The target is a flavoprotein domain-containing protein from Actinomycetes.

Target sequence: MGEQRRLTLAVTGAGGTRMARYVLSALVRDERVGHVDLLVSEAGRTLIAHEFGGSQADDPVERLLGERHDKVAAYDPEDLTAPMVSGSYPTWGMVVVPCALGVVGRIAQGQANTLLERAADVCLKERRELVLCDARRPSTSSTCATWRRSPRPAPSCTR

Starting minibinder: DPLWILALRRVPGGRYAPEILFAESFEELARRVYALFDNPTPEPPPPLTLEEVVEEVRRRMREAQ

Here is the predicted structure of the unmutated complex.
């Protein structure tokens, strides 16, 4: 029964890839989440490669988590045949992290031109939760390396 | 600068029930995202169009600064 809890996680190029890593990591550890479909925009793949190494063509799951994970499937940002564009594909909802508010504006204007936008539009039409998270980063980008060293039990990141 | 979270669900009449939250850290953000999925936002009165949601988020962002 609980293994049907599927979420869509989308990552844009709005600059908060550490936030995307944190959220994806938390979702894969949550027992109530049985599957995550990961949608990363082209700009998001560029930022992940810049922040975590590798190339835009690399598997974003491995770049974000450091390993593959059975709960997570990644999709090509141009694959408009992906299952989450259909309302019959059951999900609990969708998280976009980081997100620009313009995604909502484009959907309001009747535009759903990318996989991410189509998935978000379907989520709203099916009355599922769509959660959009701000991408604005703290002005402390020099502290990212410290975070990668520490599987800390404390809830806060040391900077 | 706080991080904003916008949770949306469509409600009858082609409108949306927004919940707008702010978090001061990535850890707080993750906790709030989890909570939204555990306790989906109830329909707030009055519900908004998507255009109104966008303007409401922008308004609150200005106030949070």
């Amino acid at each position: 029964m609980g293994e049907q809890r599927r979420l869509t996680l989308a990552v844009t190029g709005a600059g908060g890839t550490r936030m995307a890593r944190y959220v994806l990591s938390a979702l894969v550890r949550d027992e109530r989440v049985g599957h995550v479909d990961l949608l990363v925009s082209e700009a998001g793949r560029t930022l992940i490669a810049h922040e975590f190494g590798g190339s835009q063509a690399d598997d974003p799951v491995e770049r974000l988590l450091g390993e593959r994970h059975d709960k997570v499937a990644a999709y090509d940002p141009e694959d408009l045949t992906a299952p989450m564009v259909s309302g019959s594909y059951p999900t609990w909802g969708m998280v976009v992290v980081p997100c620009a508010l313009g995604v909502v504006g484009r959907i309001a204007q009747g535009q759903a031109n990318t996989l991410l936008e189509r998935a978000a539009d379907v989520c709203l039409k099916e009355r599922r939760e769509l959660v959009l998270c701000d991408a604005r980063r703290p002005s402390t980008s020099s502290t990212c390396a410290t975070w990668r060293r520490s599987p800390r039990p404390a809830p806060s990141c040391t900077r | 600068d706080p991080l904003w979270i916008l949770a949306l669900r469509r409600v009858p009449g082609g409108r949306y029930a927004p919940e707008i939250l702010f978090a001061e850290s990535f850890e707080e953000l993750a906790r709030r995202v989890y909570a939204l999925f555990d306790n989906p936002t109830p329909e707030p009165p009055p519900p908004l169009t998507l255009e109104e949601v966008v303007e409401e988020v922008r308004r609150r962002m200005r106030e949070a600064q």

Every structure here is predicted, and every binding outcome is computed from those models rather than measured.

What happens when the starting binder, the initial reference, takes L to R at position 6 and R to Y at position 10 in its first strand? Computed binding goes down, so the reference stays. Binder L6 rests on target L132 and pairs with its backbone, while binder R10 lies against target L124. The variant cannot be placed reliably. A charge beside L132 may be unfavorable, but neither change is tested alone.

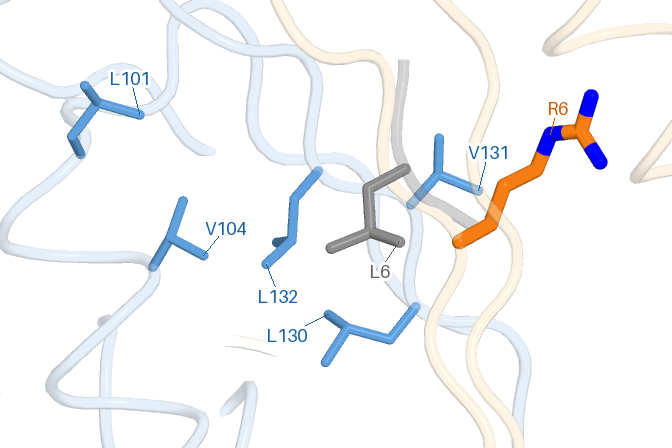
L to R at position 6 near target L101, V104 and L130 to L132, with the old side chain gray, the new orange and target residues blue. Here and below, any dashes link polar atoms that lie close in one sampled model; a bond that most other predictions lack is treated as absent in the text.

How does Y to F at position 34, in the first helix, fare? It is expected to help, and this variant becomes the reference. Removing the hydroxyl ends hydrogen bonding to the backbone of target A26 and L27, and contact with target D30 goes too, but the ring still rests on A26 and L27. This nonpolar patch seems to prefer a plain aromatic ring.

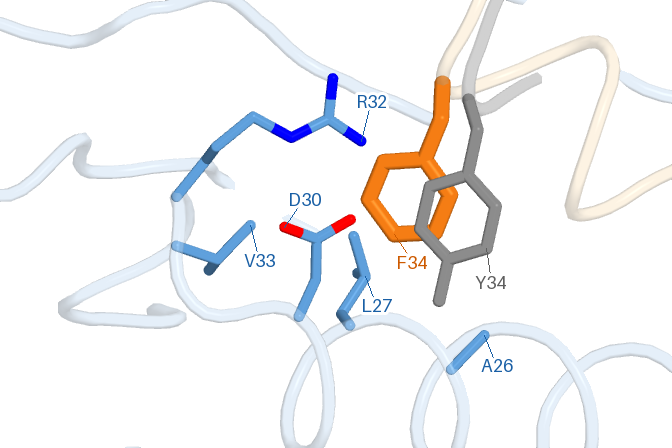
Y to F at position 34, with target A26, L27 and D30.

What of L to R at position 3 with L to Y at position 8, both in the first strand? Computed binding goes down sharply, and both are dropped. In the reference, L3 contacts target M19, D134 and R136, and binder L8 pairs with the backbone of target L130. No dependable complex emerges, so the effects of added charge and added bulk cannot be traced.

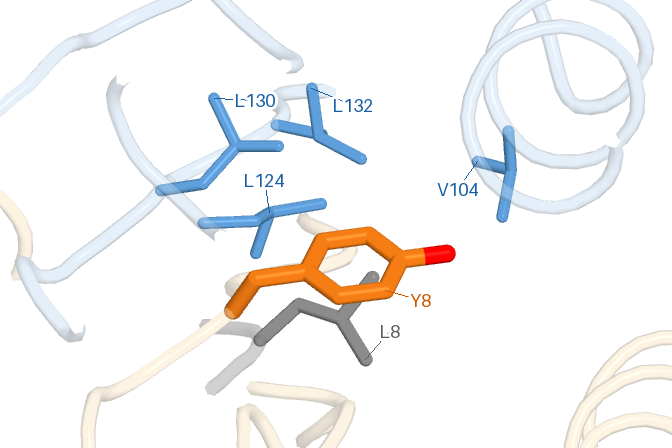
L to Y at position 8, overlaid on the reference pose near target L124, L130 and L132.

Suppose P to E at position 12, in the first strand, joins M to I at position 61, in the second helix: what follows? Computed binding goes up, and both enter the reference. Where proline has no stable partner, E12 forms a salt bridge with target R127. Position 61 has no lasting contact either way, so the charge pair is the likelier cause, though it is not isolated.

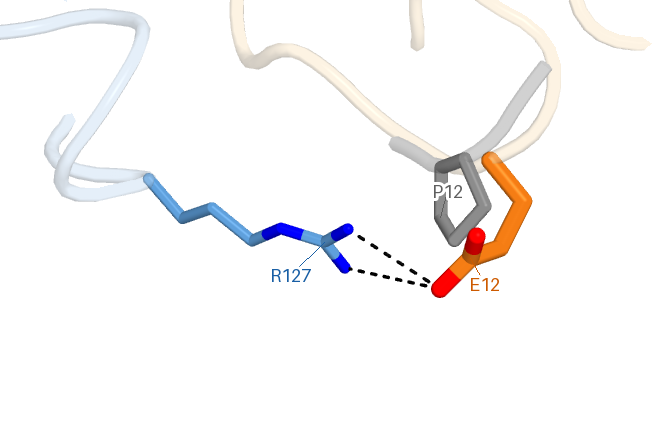
P to E at position 12, with target R127.

What do A to P at position 7, in the first strand, and I to V at position 61 do? They are expected to hurt badly and are discarded. Position 7 only grazes the target either way, and V61 reaches target R136. Despite new contacts elsewhere, binder W4 loses target C99 and a backbone hydrogen bond to D134, and binder Y16 leaves target L124. Proline, lacking a backbone NH, may distort the strand.

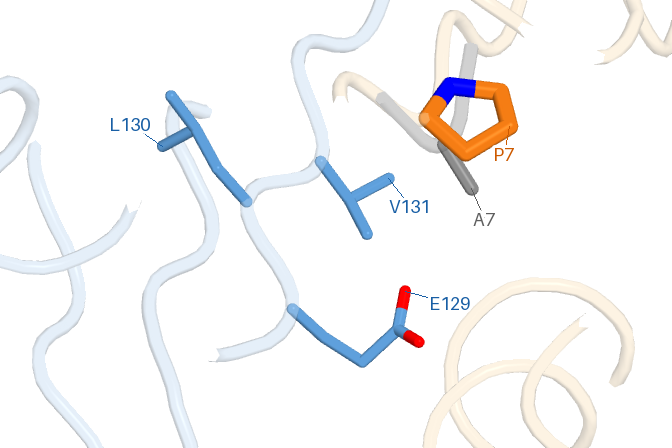
A to P at position 7, with target E129, L130 and V131.

How about P to L at position 2, in the opening loop? Computed binding stays about level, and the reference keeps proline. Proline brushes target D134, and leucine adds only glancing contact with A135 and R136. Nearby gains and losses may cancel: binder L3, for example, trades target M19 and D134 for A135.

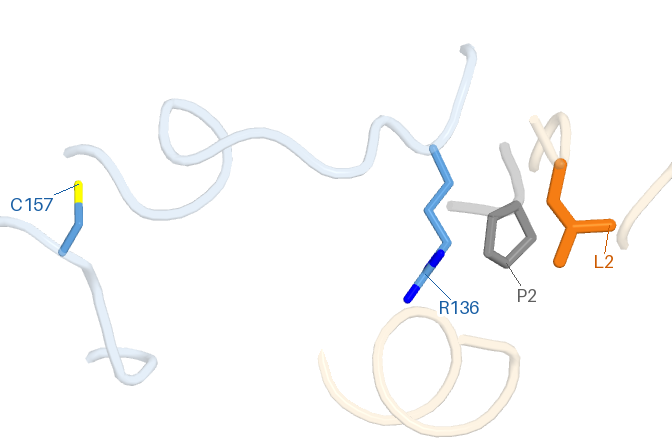
P to L at position 2, with target R136 and C157.

What comes of F to D at position 26, in the first helix, with E to D at loop position 43? Computed binding goes up, giving a new reference. Binder F26 lies against target R18, M19 and Y22, and aspartate retains the latter two. Position 43 stays unengaged. An acid may suit the nearby positive R18, although no salt bridge appears at this stage.

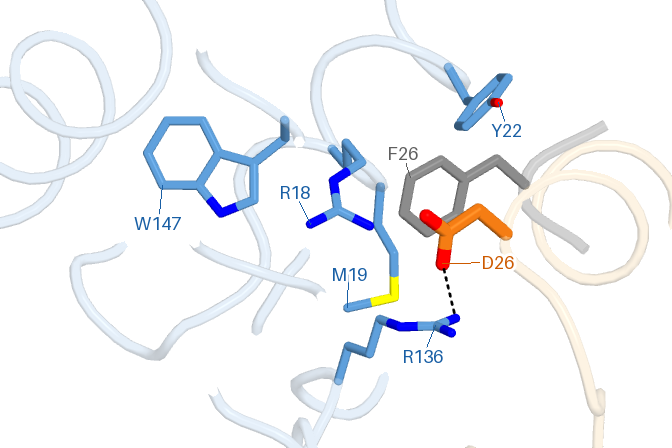
F to D at position 26, with target R18, M19 and Y22.

What does P to L at position 2 do in this reference? Here it is expected to hurt greatly, so proline stays. The light touch of P2 on target D134 gives way to a model with no trustworthy placement. The contacts do not explain why the same change now behaves differently.

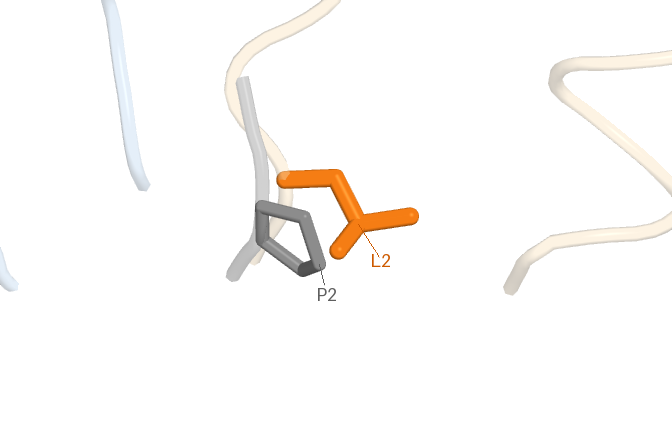
P to L at binder position 2.

How do L to A at position 8, in the first strand, and E to R at position 27, in the first helix, perform? Computed binding goes far down, and neither is kept. Binder L8 pairs with the backbone of target L130, and binder E27 leans on target Y22, but the variant's docking is uncertain. Alanine's weaker strand preference or the charge reversal could be responsible.

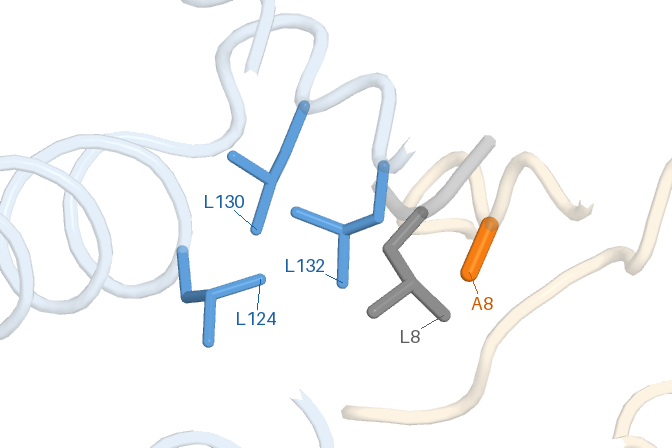
L to A at position 8, with target L124, L130 and L132.

And P to N at position 46, in the loop between the helices? This change is expected to help and is carried forward. Neither residue holds on to the target. Elsewhere, binder L8 gains target L124 and binder R10 gains target R127, while L3 and W4 lose target M19 and C99, respectively. The benefit is presumably indirect, perhaps through a more flexible loop.

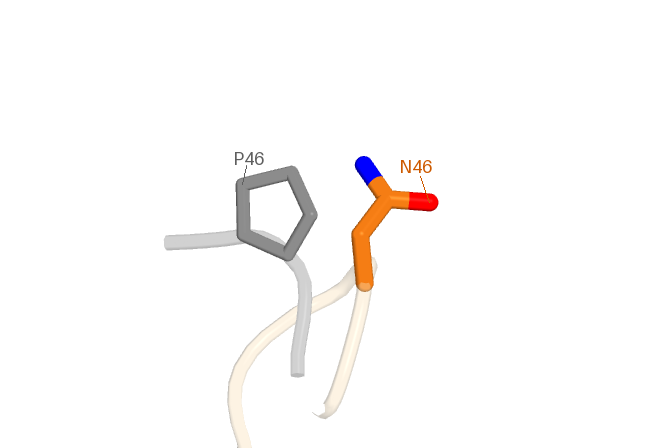
P to N at binder position 46.

What results from R to F at position 10, in the first strand, with F to W at position 37, in the first helix? Computed binding goes down steeply, leaving the reference as it is. Binder F37 nestles among target L7, W92, G93, V95, E129 and V131, whereas tryptophan keeps only L7 and W92, suggesting it is too large. Binder F10 retains target R127 but loses L124, which may also matter.

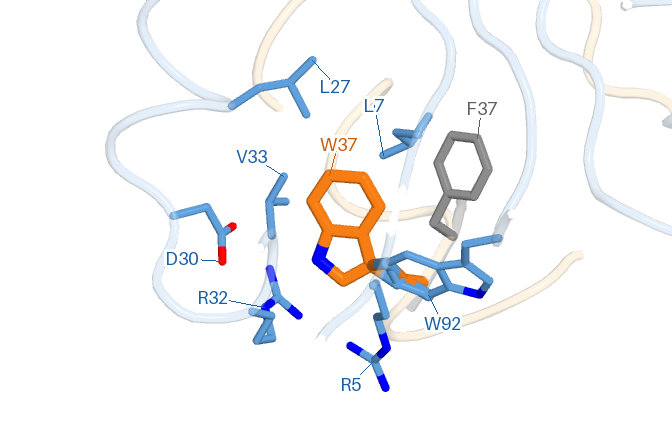
F to W at position 37, with target L7, L27 and W92.

Where do A to F at position 7, in the first strand, and V to M at position 54, in the second helix, lead? The pair is expected to hurt and is set aside. Binder F7 presses on target V131, which alanine only skims, and position 54 extends from target V104 to G105 and A108. However, binder L36 loses target V131, and binder F37 loses target G93 and V95. The added bulk may displace the first helix.

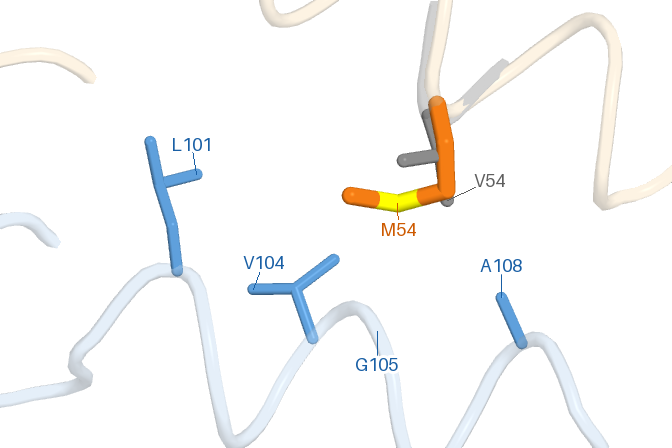
V to M at position 54, with target V104, G105 and A108.

What about P to F at position 18, in the second strand, with V to A at position 57, in the second helix? Computed binding goes up, and the reference adopts both. Position 18 remains without a stable partner, and alanine gives up valine's contact with target L101. The first strand's contacts shift: W4, L8 and R9 gain target C99, L130 and R127, respectively, while L8 and R10 lose target L124 and R127. These exchanges offer no clear explanation.

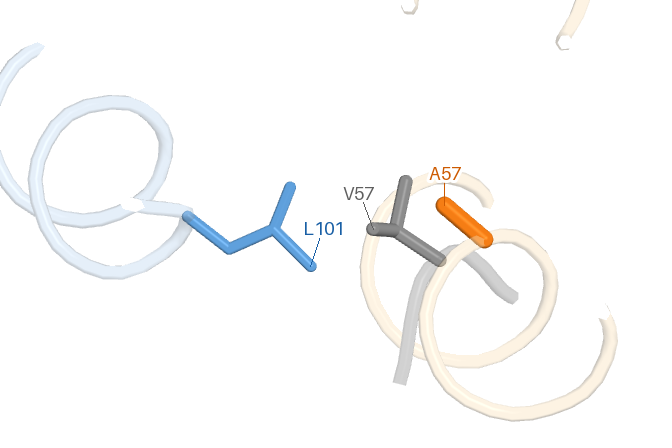
V to A at position 57, with target L101.

What happens when P to L at position 2 comes with I to V at position 20 and L to E at position 21, in the second strand, and R to Q at position 60, in the second helix? Together they are expected to help, and all pass into the reference. Where proline grazes target D134, L2 now pairs with the backbone of target R136. The other changed positions stay unengaged. Binder L3 and I5 gain target A135 and C133, though binder W4 loses some hydrogen bonding to target D134. Longer strand pairing may contribute, but the earlier variants show that leucine's effect depends on its background.

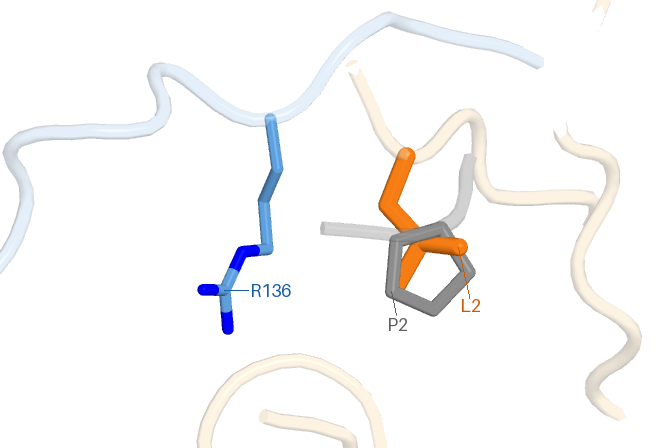
P to L at position 2, with target R136.

How does the first helix respond to A to R at position 30 and F to Y at position 37? Computed binding goes down heavily, so both are rejected. Alanine scarcely reaches target A26, while arginine lies along Y22 and A26. Binder Y37, like tryptophan earlier, retains only target L7 and W92. The pocket may not accommodate a hydroxyl, though R30 could share the blame.

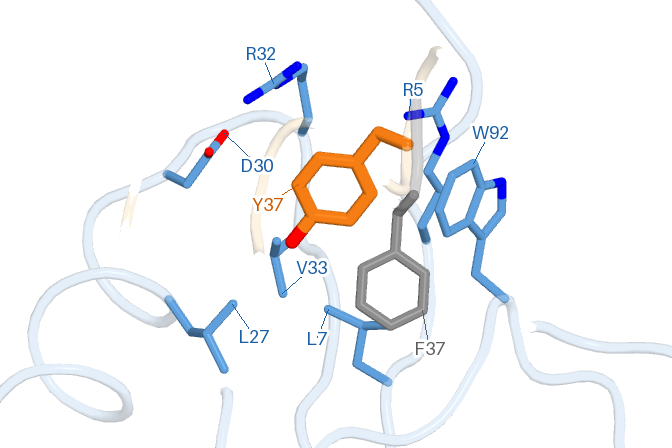
F to Y at position 37, with target L7, L27 and W92.

What is the effect of W to K at position 4, in the first strand, with T to R at loop position 41? They are expected to hurt, and the reference stands. Lysine keeps the backbone pairing with target D134 and hydrogen-bonds to the backbone of R136, but loses tryptophan's packing against target C99, L101, L132 and C133. Binder L2 also loses its backbone pairing. R41 turns a faint contact with target E129 into a salt bridge, apparently too little compensation.

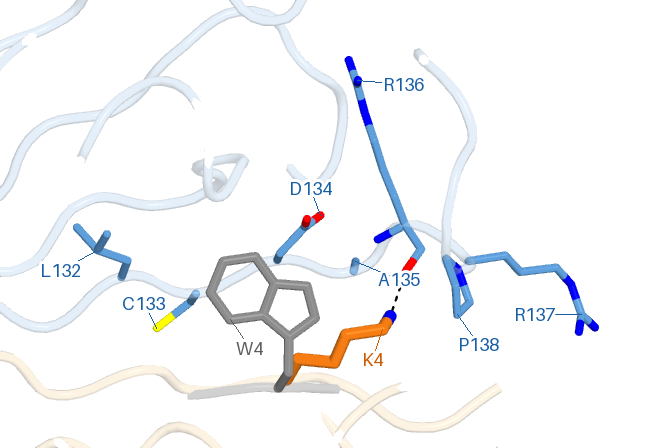
W to K at position 4, with target L132, C133, D134 and R136.

This reference is the best design overall, with computed binding far above that of the start: DLLWILALRRVEGGRYAFEVEFAESDEELARRVFALFDNPTPDPPNPLTLEEVVEEARRQIREAQ

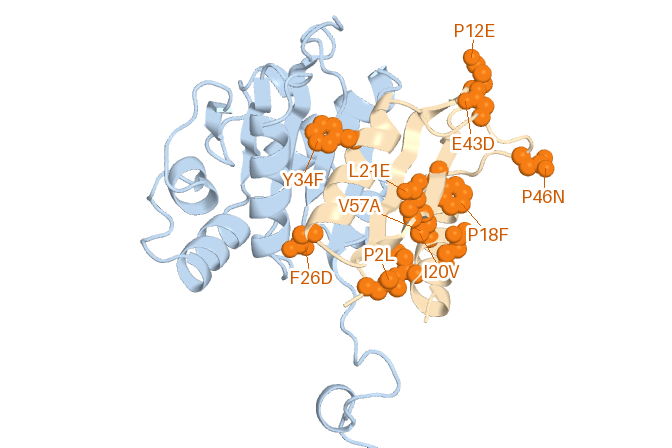
The final complex, with the target pale blue, the binder pale orange and side chains that differ from the start as orange spheres.

The predictions favor a binder strand whose positions 2, 4, 6 and 8 pair with the target backbone from R136 to L130, with a large aromatic at 4 and leucines at 6 and 8. They also favor phenylalanines at binder positions 34 and 37, covering the nonpolar surface around target L27, W92 and V95. Acids at binder positions 12 and 26 complement target R127 and R18, and both form salt bridges in the final model.

The models disfavor variants with proline or a bulky ring at binder position 7, positive charges at 3, 4 or 6, alanine or tyrosine at 8, and tyrosine or tryptophan at 37, although each of these comes with a second change. Preserving the strand pairing and the aromatic packing appears to matter more for predicted binding than adding contacts around them.